Researcher: The target is a HIT domain-containing protein from Actinomycetes, with this sequence: MATDPDCLFCSIAAGSMGVEFVYADADVVAFRDIAPKAPVHLLVIPRQHFRDVRELAGDPAAGAALLAGVAAVAEQERLPYFTTVFNTGAESGQSVFHVHAHLLSGSGQIWAHGG

The starting nanobody, numbered sequentially along its chain, is: QVQLVESGGGLVQAGGSLRLSCAASGFTGPIVIMGWYRQAPGKEREFVAAIAVANGTKYYADSVKGRFTISRDNAKNTVYLQMNSLKPEDTAVYYCAVFGSPSRSNPPIRRYWGQGTQVTVSS

Here is the predicted structure of the unmutated complex.
Amino acid sequence: MATDPDCLFCSIAAGSMGVEFVYADADVVAFRDIAPKAPVHLLVIPRQHFRDVRELAGDPAAGAALLAGVAAVAEQERLPYFTTVFNTGAESGQSVFHVHAHLLSGSGQIWAHGG
Amino acid sequence: QVQLVESGGGLVQAGGSLRLSCAASGFTGPIVIMGWYRQAPGKEREFVAAIAVANGTKYYADSVKGRFTISRDNAKNTVYLQMNSLKPEDTAVYYCAVFGSPSRSNPPIRRYWGQGTQVTVSS
């Protein structure tokens, strides 16, 4: 499994920083965002290091595992409605270059029609 | 240039205390996590403690819970490790670590290391 020792999210996924997981399976982990933007704000990440959605798309099994992880977390947290966001690249707001799905719920629309 | 400077290491008897500090400079982008790792002779570098800058959440390795306390100066990029009830197995080089961005424009958040400070606990 490819990892990057200087990546924050690789360190978290390895369990080496004592971060409490909301969800974990063989392929993905989920944990709370430290600066939440909604009443529910979780990050779902692969254990393997992929920089972003573009790199993740090159591994269909890993992509499917991440989306299944998002669904499993939403079920566990009893979220009938939620928004999933991937940011790609620094100019789009990606600060950690390890692909992560933002799972957001309990706030108004993150993306508004006509916006 | 980003720079992490540790201080406060030394020799102490078992049961004693030390306080480490680490001053981070040169970061014009965000700092997300500040913390401490340690490396004993013949062992891999291991996590000790960290503090999240955004909300002050603290994380500890199981081996130090209840004995070590991490804290941060809100006005400075300085992190402290108060080490109480020290044991000979705490003997190691202690490294300050920062997950942060050196520049607001780019690059991304990555881990940066200090030079380390020696802590020796004698029986």

Modeller: All the structures and binding effects we discuss are computed, not measured.

Researcher: What does P108G do in the binder's CDR3?

Modeller: It improves predicted binding. Pro108 rests against the target's Phe97, whereas glycine only grazes Ser95 and Phe97. However, the binder's Pro107 now meets the target's Ala90, so a more flexible backbone may let the loop settle better. This mutant becomes the reference, the design that substitutions are made in and compared with.

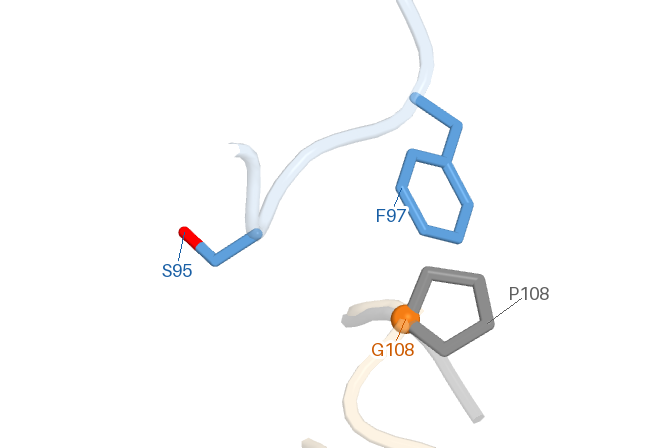
P108G beside the target's Ser95 and Phe97, with the old side chain gray, the new one orange and target residues blue. Throughout, dashed lines are the polar contacts of just the one model drawn; some don't hold up in repeat predictions, and the text doesn't count them.

Researcher: And A52F, in CDR2?

Modeller: That mutant is predicted to bind worse, so we keep Ala52. Both residues touch the target's Ile34. Elsewhere, the binder's Ile33 and Tyr59 gain contacts, but its Arg111 loses a hydrogen bond to the target's Ser11. The bulky ring may shift how the binder sits.

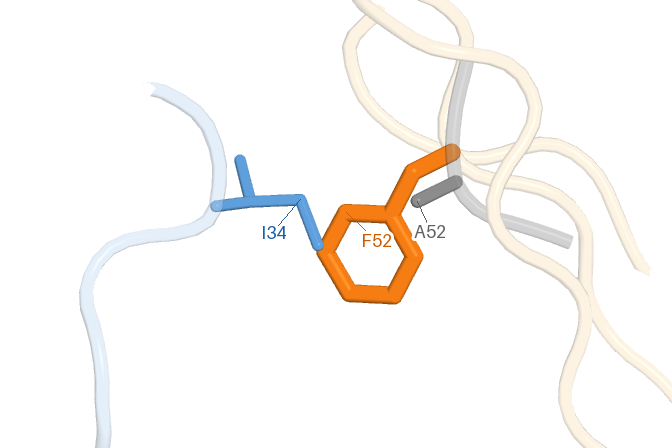
A52F with the target's Ile34.

Researcher: How about T57E, in the same loop?

Modeller: Predicted binding is essentially unchanged. Thr57 lies against the target's Ile34 and glutamate hardly reaches it, which suggests that this contact matters little. Thr57 stays.

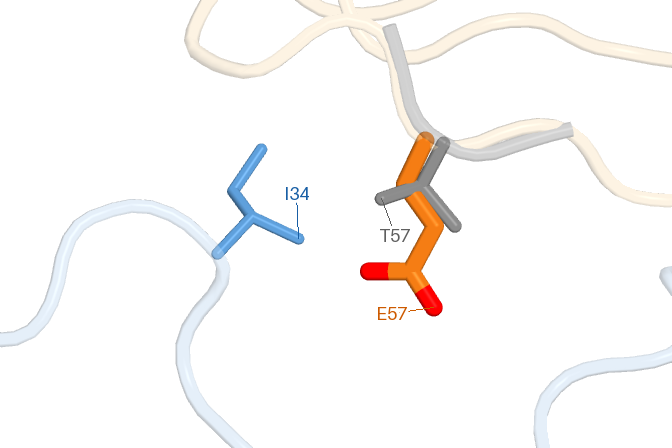
T57E near the target's Ile34.

Researcher: What happens with I33W+A50T, in CDR1 and CDR2?

Modeller: The pair comes out ahead in the prediction and becomes the reference. Ile33 touches the target's Leu8, while tryptophan spans Leu8, Met17, Val19 and Ile34, a hydrophobic patch suited to a broad ring. Ala50 only brushes the target's Met17; threonine sits against it and hydrogen-bonds to its backbone. The binder's Tyr37 also gains a hydrogen bond to the target's Ser16 backbone, and its Phe47 and Tyr59 reach Gly18. Since the substitutions come together, neither can take the credit alone.

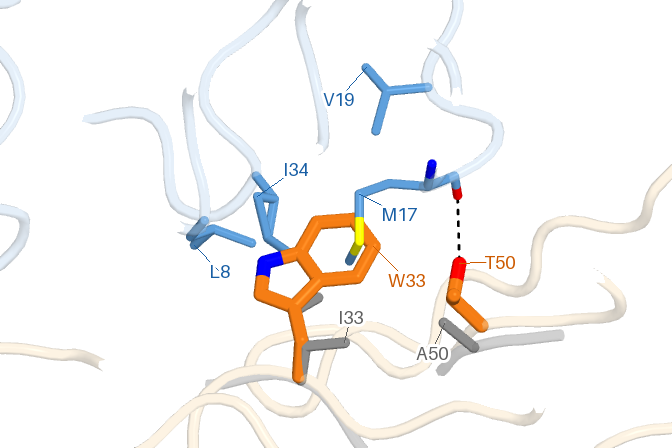
I33W+A50T with the target's Leu8, Met17, Val19 and Ile34.

Researcher: What about Y59N, in CDR2?

Modeller: The predicted effect is positive, and Asn59 is carried forward. Tyrosine lies over the target's Gly18 and Val19. Asparagine gives up Val19, keeps Gly18 and hydrogen-bonds to the Met17 backbone, while the binder's Phe99 gains contact with the target's Ser11. A short amide seems to suit this loop's backbone better than a large ring does.

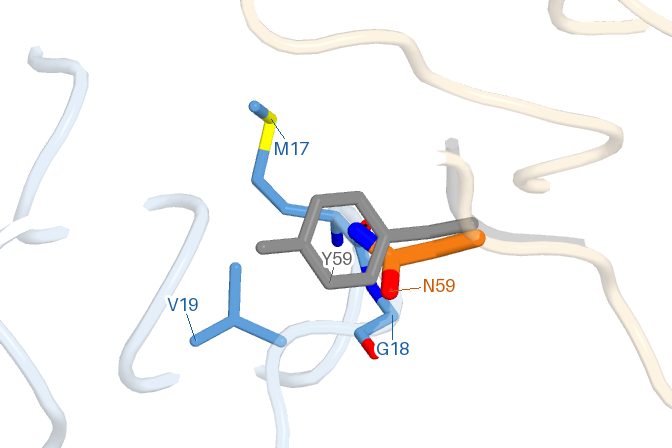
Y59N with the target's Met17, Gly18 and Val19.

Researcher: How does R111D fare, in CDR3?

Modeller: Predicted binding is sharply reduced, so the reference stands. Arg111 forms a salt bridge with the target's Asp6 and hydrogen-bonds to Ser11 and the Pro5 backbone. Aspartate loses these, and although it keeps the backbone-to-backbone bond with Asp6, it puts negative charge beside negative charge. Other contacts go too: the binder's Asn59 hydrogen bond, Phe99's contact with Ser11 and Arg110's salt bridge to the target's Asp4.

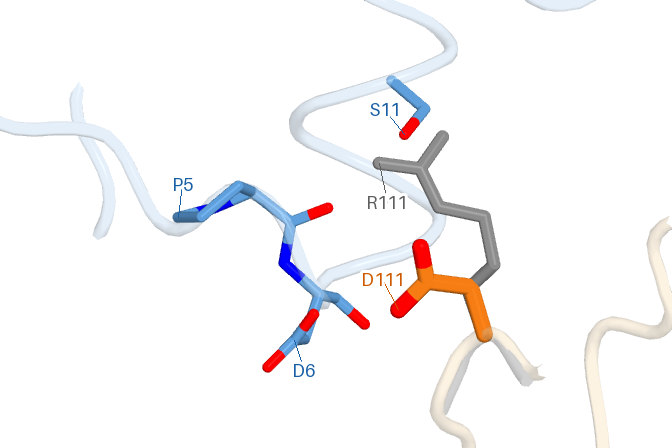
R111D with the target's Pro5, Asp6 and Ser11.

Researcher: And P107G, earlier in CDR3?

Modeller: It comes out about level in the prediction, and we keep proline. Glycine gives up the contact with the target's Ala90 and only skims Phe97, so the Ala90 contact appears dispensable.

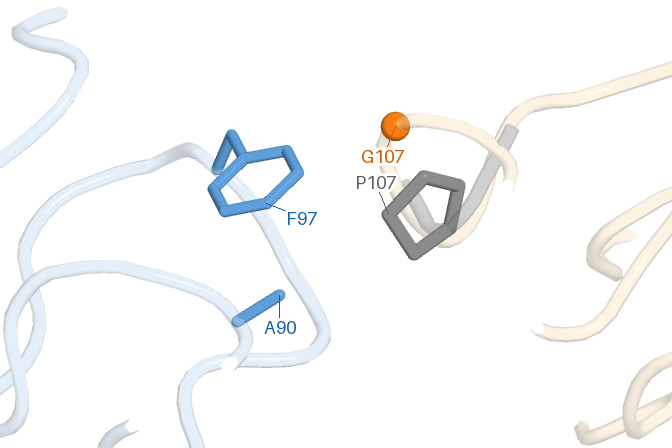
P107G with the target's Ala90 and Phe97.

Researcher: What does P107Q do there?

Modeller: The predicted effect is neutral, leaving the reference as it is. Glutamine also leaves the target's Ala90 for a faint contact with Phe97. The binder's Arg110 loses its salt bridge to the target's Asp6, and the contacts don't explain why that costs so little.

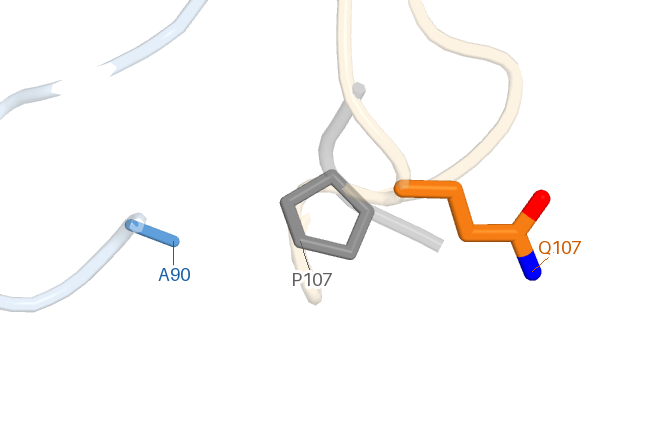
P107Q beside the target's Ala90.

Researcher: What about F99G, in CDR3?

Modeller: It is predicted to bind far worse, so Phe99 stays. The phenylalanine ring nestles against the target's Met17 and the helical residues Leu8 and Ser11. With glycine, the binder cannot be placed reliably, so there are no new contacts to describe. Removing the ring probably leaves a hole in the hydrophobic part of the interface.

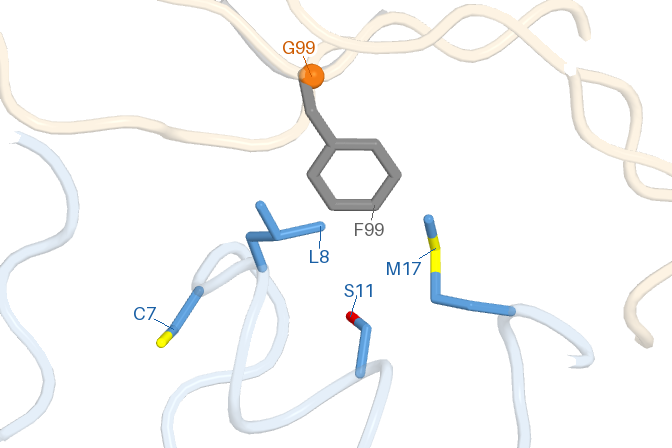
F99G laid onto the reference's pose, with the target's Cys7, Leu8, Ser11 and Met17.

Researcher: How does N59Y+R111I do, in CDR2 and CDR3?

Modeller: The pair falls far behind in the prediction and is dropped. No dependable pose emerges, but tyrosine lacks the amide with which Asn59 bonds to the target's Met17, and isoleucine cannot reproduce Arg111's salt bridge or side-chain hydrogen bonds. Earlier designs dock with Tyr59, so I suspect mainly the loss of arginine, though this mutant doesn't separate the two.

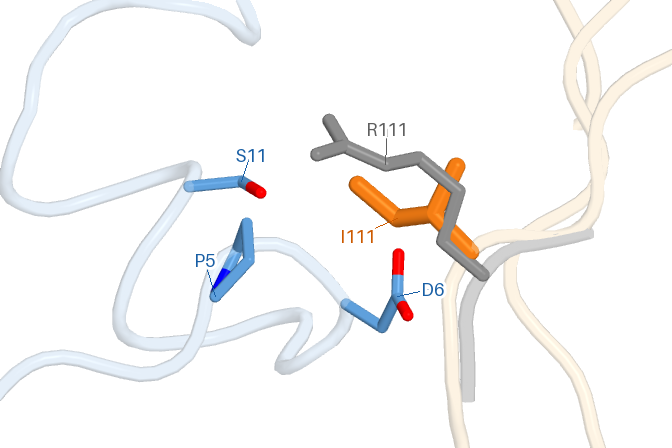
R111I laid onto the reference's pose, with the target's Pro5, Asp6 and Ser11.

Researcher: And N55L, in CDR2?

Modeller: Its predicted effect is negative, and we keep Asn55. Asparagine both touches the target's Ile34 and hydrogen-bonds to its backbone. Leucine is similar in size and keeps the contact, but its side chain cannot hydrogen-bond, which likely accounts for the loss.

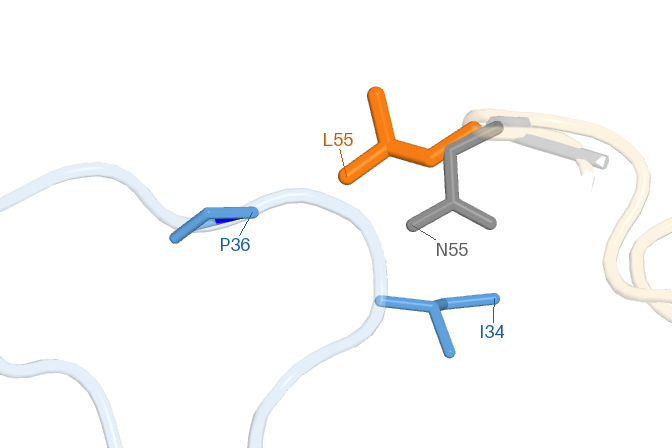
N55L with the target's Ile34 and Pro36.

Researcher: What about N55R at that position?

Modeller: Predicted binding is reduced, so Asn55 stays again. Arginine lies against the target's Pro36, giving up both the contact and the hydrogen bond with Ile34. Being polar is apparently not enough; the side chain also needs the right reach.

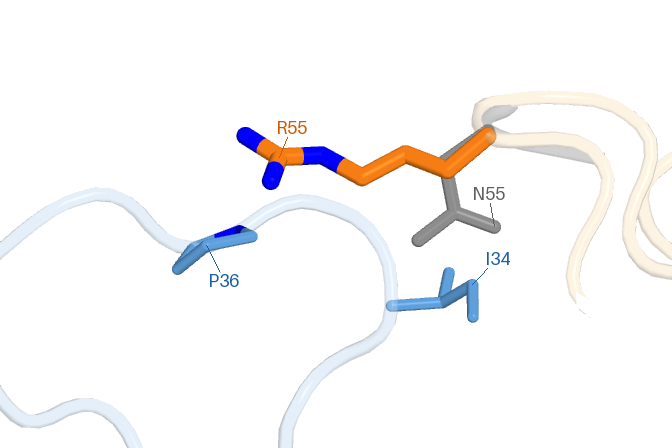
N55R with the target's Ile34 and Pro36.

Researcher: What happens next door with A54V?

Modeller: Predicted binding stays about the same. Alanine and valine both touch the target's Ile34, and the extra bulk finds no new partner. The reference keeps Ala54.

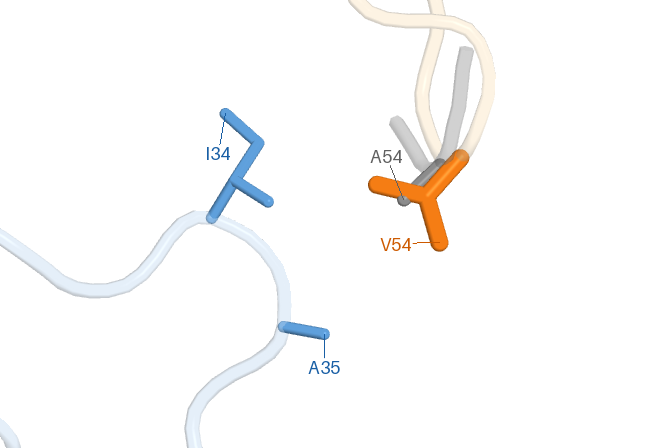
A54V with the target's Ile34 and Ala35.

Researcher: How about I109H, in CDR3?

Modeller: It is predicted to destabilize the complex, so it is not adopted. Ile109 fits against the target's Leu8, Ser95 and Val96, and its backbone hydrogen-bonds to that of Ser95. Histidine keeps the Ser95 interactions but loses Leu8 and Val96. A flat, polar ring seems a poor match for those aliphatic side chains.

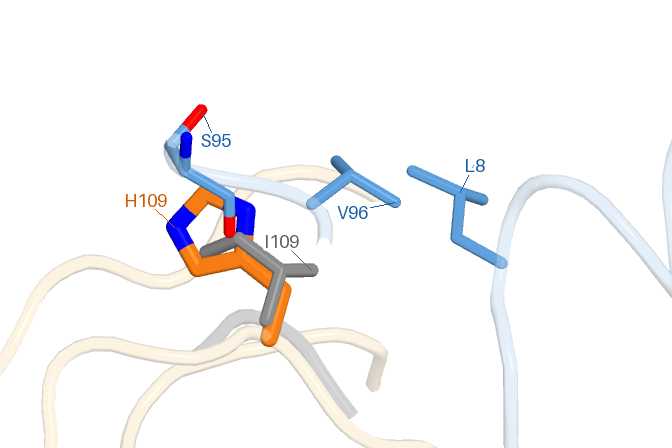
I109H with the target's Leu8, Ser95 and Val96.

Researcher: What does W33Y+P107W do, in CDR1 and CDR3?

Modeller: The pair is predicted to bind about as well as the reference, which stays. Tyr33 keeps the target's Leu8, Met17 and Ile34 but loses Val19, and the binder's Asn59 loses its hydrogen bond to Met17. Trp107 keeps the target's Ala90, adds Ser95 and Phe97, and hydrogen-bonds to the Gln94 backbone. Gains and losses may cancel, or both substitutions may matter little.

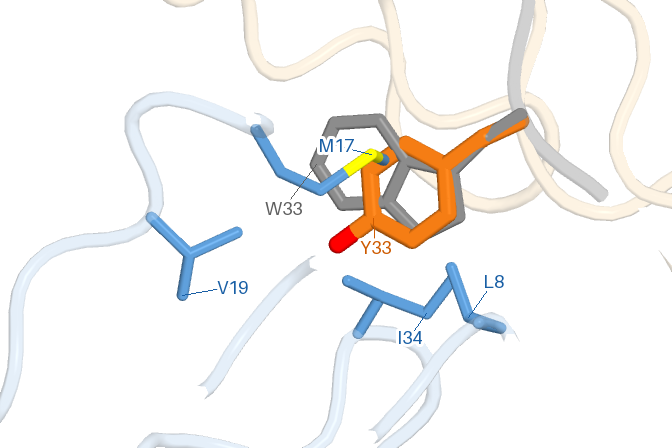
W33Y with the target's Leu8, Met17, Val19 and Ile34.

Researcher: And P107T, in CDR3?

Modeller: Predicted binding is effectively unchanged, and Pro107 remains. Like glycine and glutamine, threonine loses the target's Ala90 and only brushes Phe97, which again points to a tolerant position.

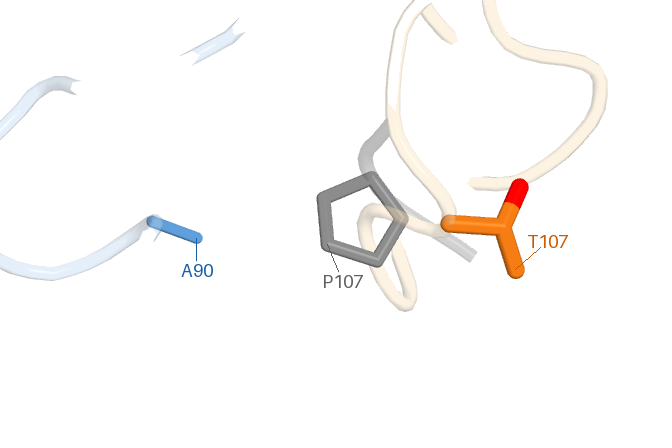
P107T beside the target's Ala90.

Researcher: What about A54P, in CDR2?

Modeller: There is no clear predicted effect, so we keep alanine. Proline touches the target's Ile34 as alanine does, and the loop seems to accept its more rigid backbone.

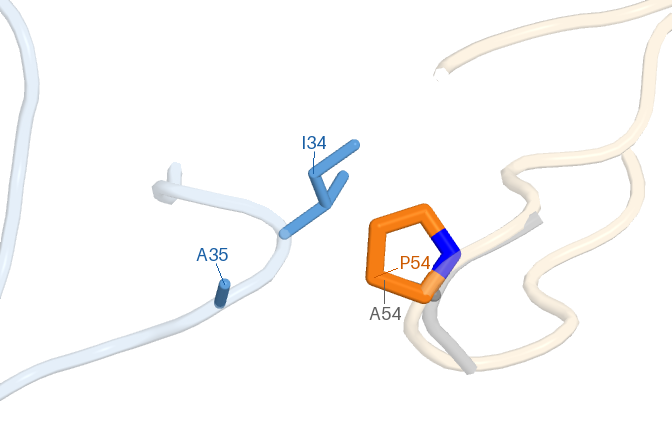
A54P with the target's Ile34 and Ala35.

Researcher: How does R111E fare, in CDR3?

Modeller: It is predicted to bind much worse and is set aside. The binder has no trustworthy placement, but glutamate cannot replace arginine's salt bridge and would probably repel the target's Asp6. Together with the aspartate and isoleucine mutants, this suggests a need for arginine's positive charge and hydrogen-bond donors.

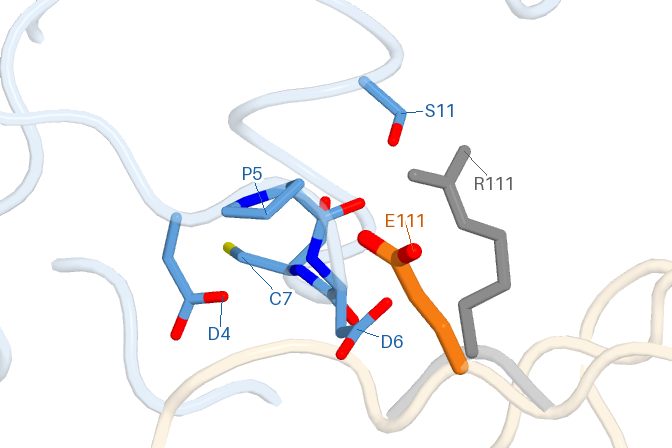
R111E laid onto the reference's pose, with the target's Asp4, Pro5, Asp6, Cys7 and Ser11.

Researcher: Which design is best overall?

Modeller: The one with I33W+A50T+Y59N+P108G, which is predicted to bind far better than the starting nanobody and has a confidently modelled interface. Its sequence is: QVQLVESGGGLVQAGGSLRLSCAASGFTGPIVWMGWYRQAPGKEREFVATIAVANGTKNYADSVKGRFTISRDNAKNTVYLQMNSLKPEDTAVYYCAVFGSPSRSNPGIRRYWGQGTQVTVSS

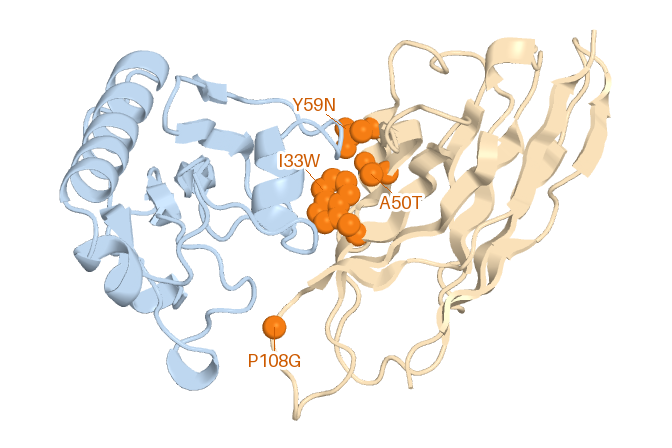
The final complex, with the target pale blue, the binder pale orange and side chains that differ from the start shown as orange spheres.

Researcher: So what does this target want from a binder?

Modeller: The predictions favor positive charge against the target's Asp4 and Asp6, supplied by the binder's Arg110 and Arg111, the latter also reaching Pro5 and Ser11. They favor hydrophobic cover around the target's Leu8 and Met17, with aromatic rings at binder positions 33 and 99, and an aliphatic Ile109 that also meets Val96.

Short polar side chains suit the backbone of the target's loops: the binder's Thr50 and Asn59 bond to Met17, and Asn55 to Ile34. Framework residues Tyr37 and Phe47 add contacts around the target's Ser16. Glycine is favored over proline at binder position 108, while 54, 57 and 107 tolerate the substitutions tried.

The predictions argue against an acidic residue at binder position 111, removing the ring at 99, a bulky ring at 52, histidine at 109, and giving up the hydrogen bond at 55.